Designing a minibinder for the ATP synthase epsilon chain

Our target is the ATP synthase epsilon chain of Prochlorococcus marinus: MSLTLRVLAPDQSVFDGTAEEVILPSTTGLIGILPGHISLVTALDIGVMRVRTNGAWNSIALMGGFAEVEADDVTVLVNGAELGDSIDATTAEAELEQAKAKVSQMEGQEPSTEKIKAQQTFNRARARVQATK

We start from this minibinder: DDDDDDDDDDRYKRFVARIIRKFAARVAARAGGDVVVIDEDDLFGDDGARFLRRLLSAVVDSDDSRLFREMYDLYNFYLDFLSRRKDDQ

The two are predicted to dock like this:
């Protein structure tokens, strides 16, 4: 028994196939989905989802979104996602260091839109690096 | 034919609408109101943002902070999708 998994962005299908297991970065924590899972709908954090196919794990970086599980169908809706295999790890690590430095520069500053944006950029960069591993 | 180019966008819209309808049902259950159904054309037209703001308002009244956070995230997700669509026009 397997899952049907679709990871959809507005202009493309990022993944469309079968999976043995899916791990989602829900706002409530990581959720593992196996065939026979009860129906649910959840918001997703900026983070990494993992997909097991043919005994191997693959990663997809998610820039937030929503997921629905229904009758062994898993649908993940995102405004941005990247297959881990498509991410250049060296570039992603450099971008993470830049984002980390920006957040560190703002340490101790009052809350602001710029500080929130810097934190989100750091979270996205971290997810992209994690997806390469 | 251009159907293949539009299939991902139309499929995405259908799933967005389905997610929104599921959350609208949760809001109705928590706030004690009737389930409000909005069709896909209205949802992705001029009335969609107002519909979602009404749902957010109803959730505030229900004092369900978790549902409020999820609805707020859904509203921003929807606005981000609309922003992408306008760039295509």

Nobody has measured binding here, and every structure and effect we discuss is a computer prediction.

Our first candidate, R84E, is expected to leave affinity about the same. In the binder's fourth helix, R84 rests against target P10 and N79 and hydrogen-bonds to the N79 backbone. Glutamate only grazes P10, and binder D80 loses its hydrogen bond to N79, so these contacts seem dispensable. We keep the starting design.

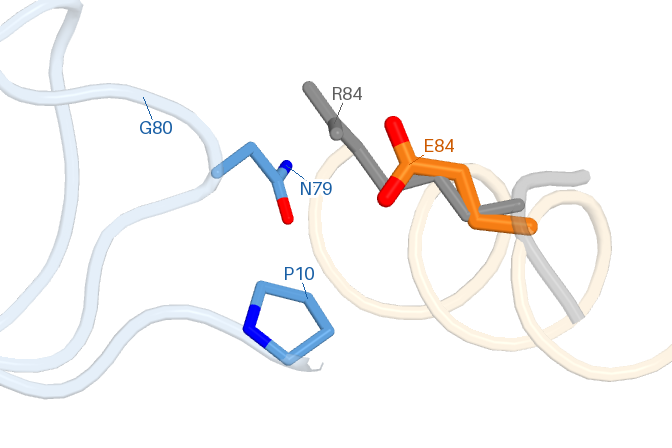
R84E beside target P10 and N79, with the old side chain gray, the new one orange and target residues blue. Dashes in these pictures mark polar contacts in a single prediction; the text goes by what most predictions agree on, which may be fewer bonds.

F15M, in the first helix, has little predicted effect on affinity. Phenylalanine covers target L8, T75 and L77, and methionine holds on to T75 and L77. A flexible hydrophobic side chain apparently suffices, but we gain nothing and keep F15.

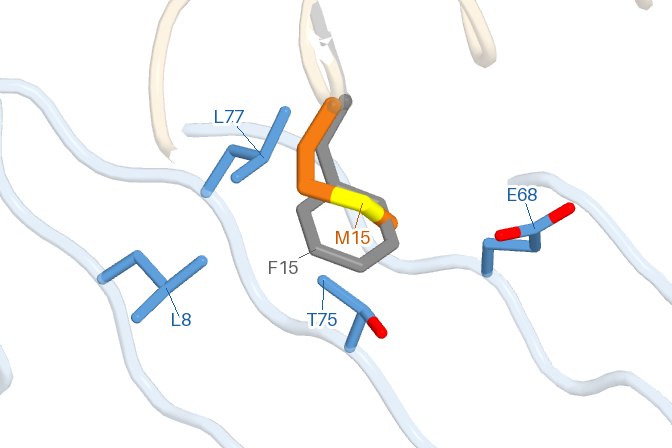
F15M with target L8, T75 and L77.

With D8L+K22R, expected affinity again holds steady. Leucine gives up the contacts of binder D8 with target D11 and Q12, while arginine preserves the salt bridges to target E68 and E70 and also reaches V41. Neither replacement is carried forward.

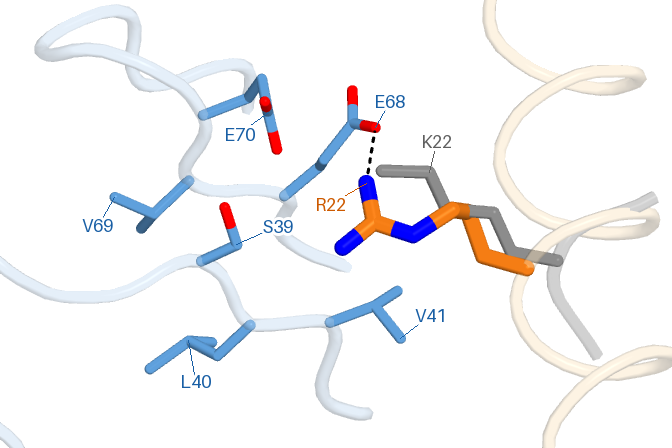
K22R with target V41, E68 and E70.

F77L+R84F is expected to reduce affinity. Binder F77 lies across target G65, F66, L77, V78 and N79, and this candidate has no reliable placement on the target. Since R84 tolerated glutamate, we might suspect the lost ring at 77, though phenylalanine at 84 could also contribute.

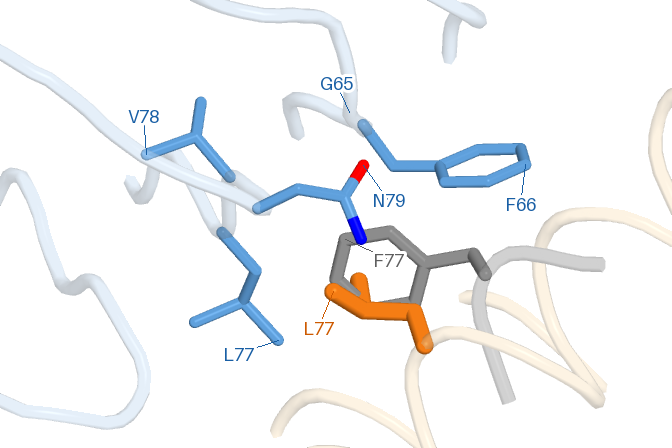
F77L with target G65, F66, L77, V78 and N79.

Now take D73M, which is expected to enhance affinity. The aspartate, in the fourth helix, only brushes target A43 and F66, whereas methionine settles against T27 and A43. A longer, uncharged side chain probably suits this largely nonpolar spot. This becomes the best design so far.

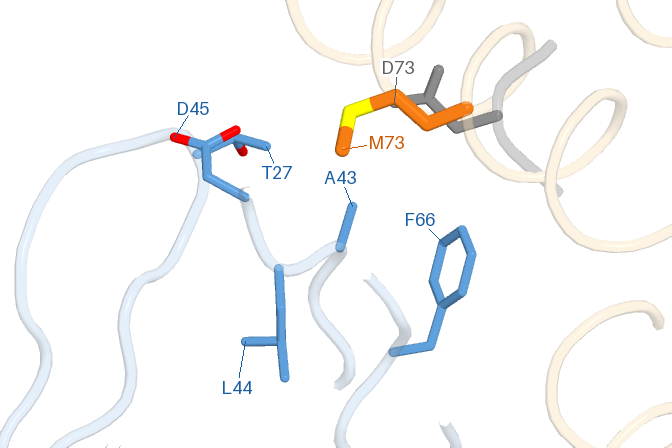
D73M with target T27, A43 and F66.

For K22M+E70R, we expect greatly reduced affinity. Binder K22 forms a salt bridge with target E68, and binder E70 hydrogen-bonds to target T27 and the A43 backbone. With one charge removed and the other reversed, the model finds no convincing complex, and we cannot tell which replacement matters more.

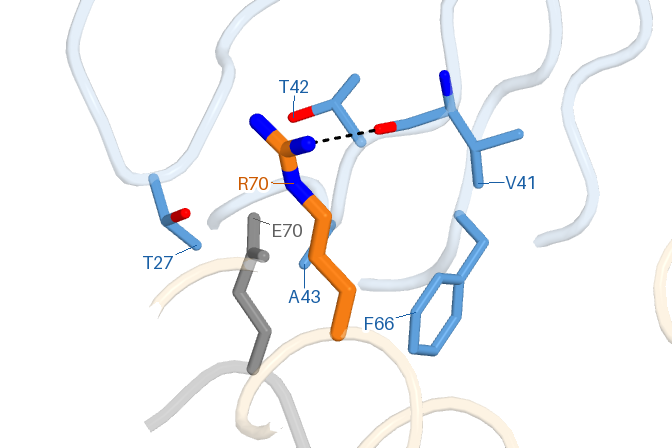
E70R near target T27 and A43.

M73L+F77T is also expected to reduce affinity sharply. It alters the methionine on target T27 and A43 and swaps the broad ring at binder 77 for a small polar group. The placement becomes too uncertain to read any new contacts.

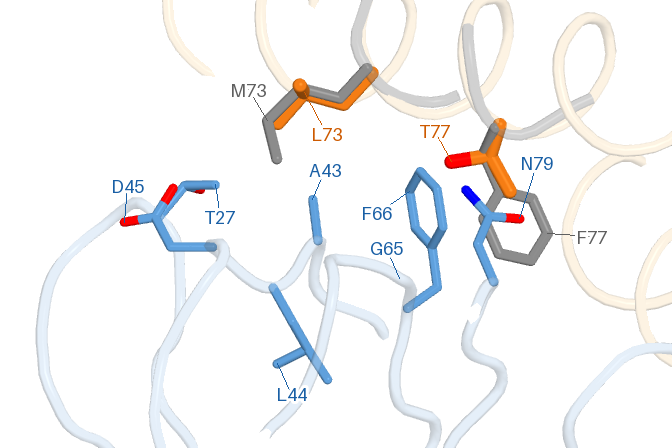
M73L+F77T with target T27, A43, G65, F66 and N79.

F77N, a single replacement, is expected to reduce affinity. Asparagine touches and hydrogen-bonds to target N79 but abandons G65, F66, L77 and V78. Binder M73 also leaves target T27, although the first helix picks up contacts. A hydrogen bond seems a poor substitute for the ring's broad packing.

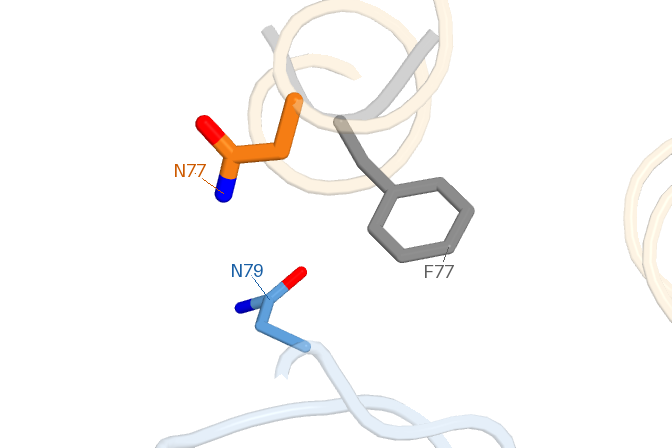
F77N beside target N79, with the old binder laid onto the new pose.

Next comes L74K+F77V, with a large expected reduction in affinity and no trustworthy complex. Lysine puts a charge where binder L74 meets target F66, and valine is much smaller than the ring at 77. Either could undermine this hydrophobic patch.

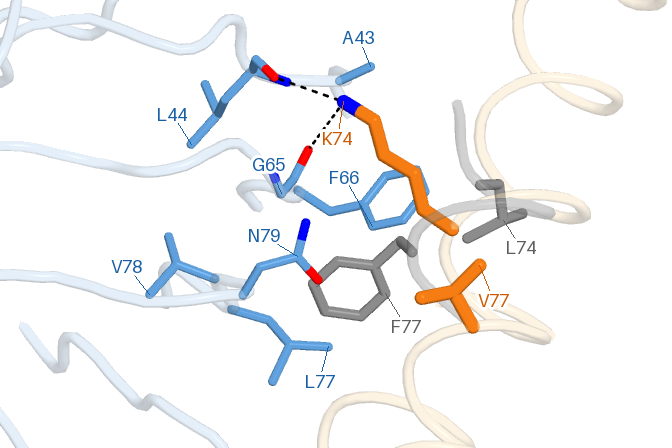
L74K+F77V around target G65, F66 and L77.

R18L+L74V is expected to reduce affinity. Leucine cannot make the salt bridge from binder R18 to target E68. Valine still meets target F66, but binder F81 loses target P10, and binder E70 and F77 lose backbone-mediated hydrogen bonds. The missing charge and the shorter side chain are both plausible causes.

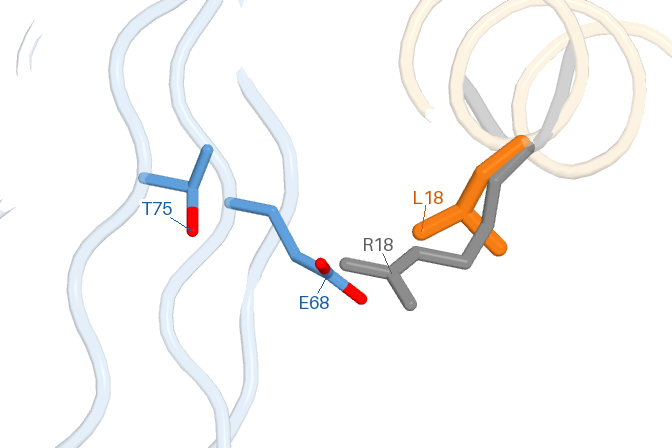
R18L with target E68 and T75.

F77S is expected to reduce affinity substantially. In place of the ring's packing, serine offers only a hydrogen bond to target N79. The binder shifts, bringing its L67 and M71 onto target F66 and pulling M73 off target T27. We can infer that F77 helps seat the whole helix.

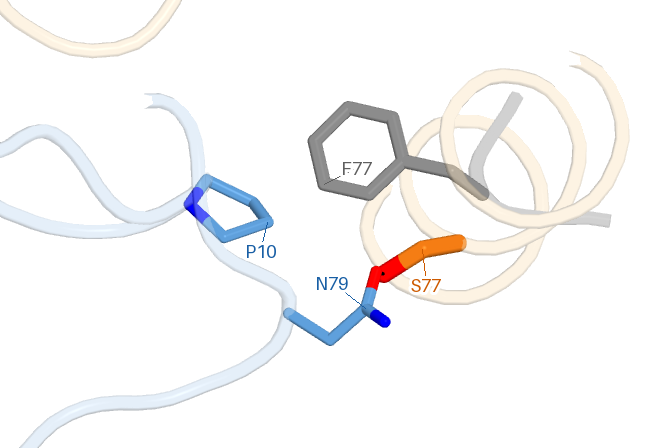
F77S near target P10 and N79, with the old binder laid onto the new pose.

One turn along that helix, F81L leaves expected affinity essentially unchanged. Leucine sits against target P10 just as phenylalanine does, so this contact does not appear to need a ring. The best design so far still carries D73M alone.

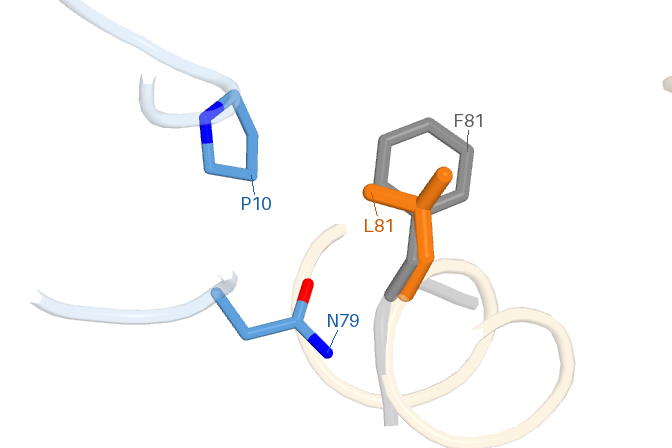
F81L with target P10 and N79.

D8I+F23Y is expected to enhance affinity. In the best design so far, D8 has no persistent partner, while isoleucine lies against target D11 and Q12. Tyrosine keeps the ring's packing on target V41 and F66, and binder E70 loses its hydrogen bond to target A43. Removing a negative charge near D11 may help, but the earlier candidate containing D8L brought no gain, and neither replacement is tested alone. We carry both forward.

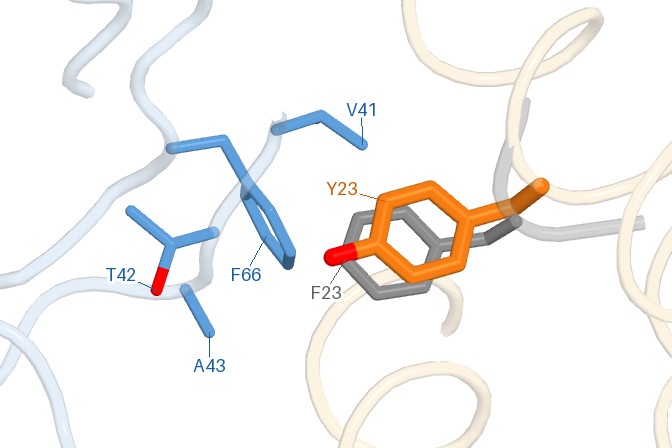
F23Y with target V41, A43 and F66.

With Y12L+L74Y, expected affinity is sharply reduced, and the binder has no dependable position. Its Y12 covers target L8, A9, P10 and L77 and hydrogen-bonds to N79 and the V78 backbone. Leucine may underfill that site, or tyrosine at 74 may crowd target F66.

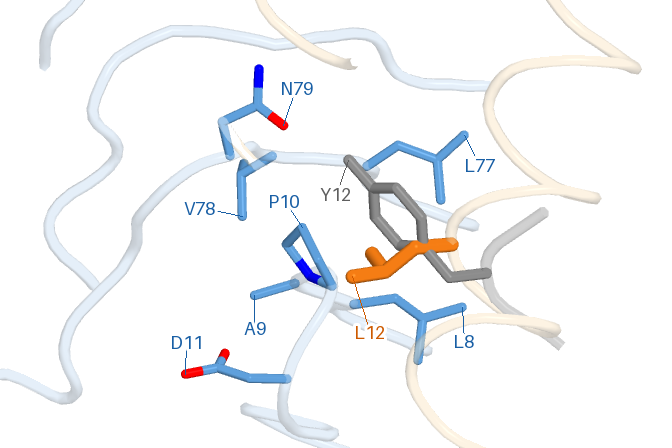
Y12L near target L8, A9, P10 and L77, with the variant laid onto the earlier design's pose.

Y12A+F15Y is expected to reduce affinity. Alanine retains none of the lasting contacts of Y12, and binder I8 loses target D11. Tyrosine at 15 still covers target L8, T75 and L77 and adds R6, which suggests that the emptied site at 12 is the likelier cause.

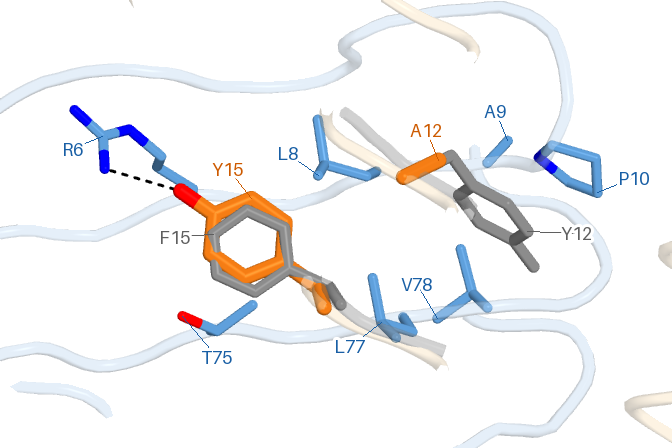
Y12A+F15Y with target R6, L8, P10, T75 and L77.

For F15W+V16R, the expectation is much reduced affinity. Tryptophan enlarges the ring over target L8, T75 and L77, and arginine brings a charge where valine just reaches L77. Crowding or a buried charge could be responsible, but the modelled complex is too doubtful to say.

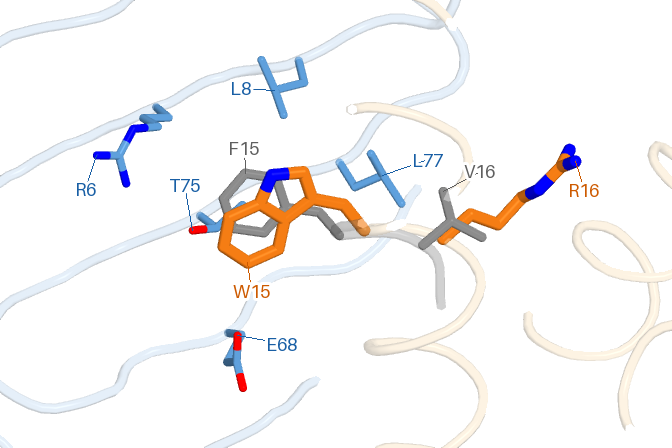
F15W+V16R with target L8, T75 and L77.

Y12F+V16L is expected to enhance affinity. Phenylalanine gives up the hydroxyl's hydrogen bonds but stays on target L8, A9, P10 and L77, and the longer leucine makes full contact with L77. Binder I19 also reaches L77 and M73 reaches target F66, while binder D80 leaves target N79. Better hydrophobic packing may outweigh the lost polar contacts, though we cannot divide the credit. This is now the best design so far.

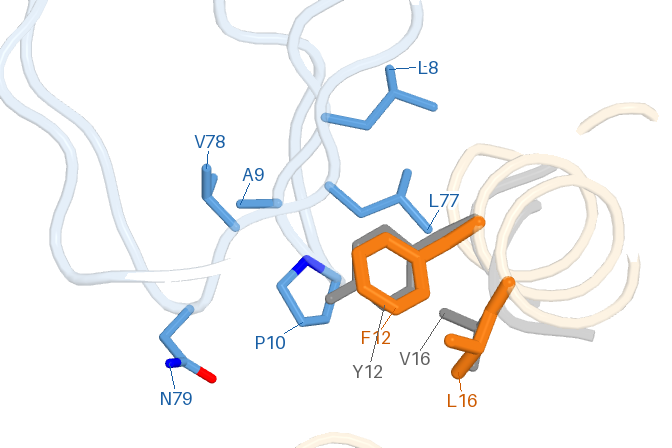
Y12F+V16L with target L8, A9, P10 and L77.

Y23R+R66L is expected to reduce affinity. By now binder Y23 both covers target V41 and F66 and hydrogen-bonds to the A43 backbone. Arginine touches V41 and bonds to its backbone but lets go of F66 and A43, while leucine at binder 66 scarcely reaches target T28. Either loss could matter, and we keep neither replacement.

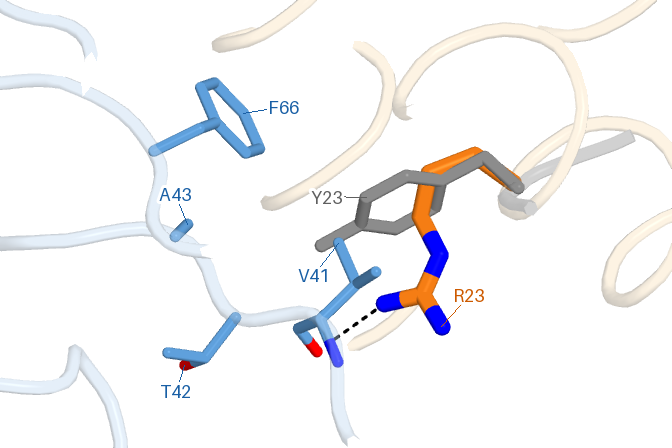
Y23R with target V41, A43 and F66.

So our best design overall is D8I+Y12F+V16L+F23Y+D73M, with a confidently modelled interface and an expected affinity far above that of the start: DDDDDDDIDDRFKRFLARIIRKYAARVAARAGGDVVVIDEDDLFGDDGARFLRRLLSAVVDSDDSRLFREMYMLYNFYLDFLSRRKDDQ

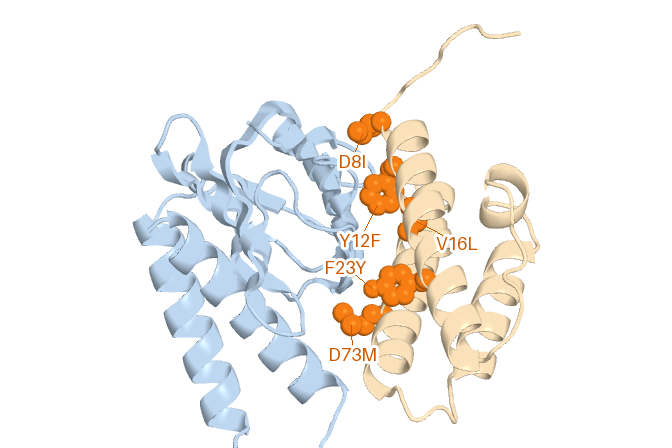
The whole final complex, with the target pale blue, the binder pale orange and the side chains that differ from the start as orange spheres.

What does this target want? The predictions favor two helices laying hydrophobic side chains over target L8, P10, V41, A43, F66 and L77. The clearest preference is for phenylalanine at binder 77, where every candidate with a smaller residue has lower expected affinity. They also favor methionine at 73 and, on the evidence of paired replacements, rings at 12 and 23, isoleucine at 8 and leucine at 16 and 74. Beside this core, they support keeping positive charges at binder 18 and 22, facing target E68 and E70. Binder 15, 81 and 84 allow some variation.

Above all, the predictions argue against trading the ring at 77 for a small hydrogen-bonding group. More tentatively, they warn against shrinking binder 12, placing charges at 16, 23 or 74, adding bulk at 15 or 74 with tryptophan or tyrosine respectively, and reversing the charge of binder E70.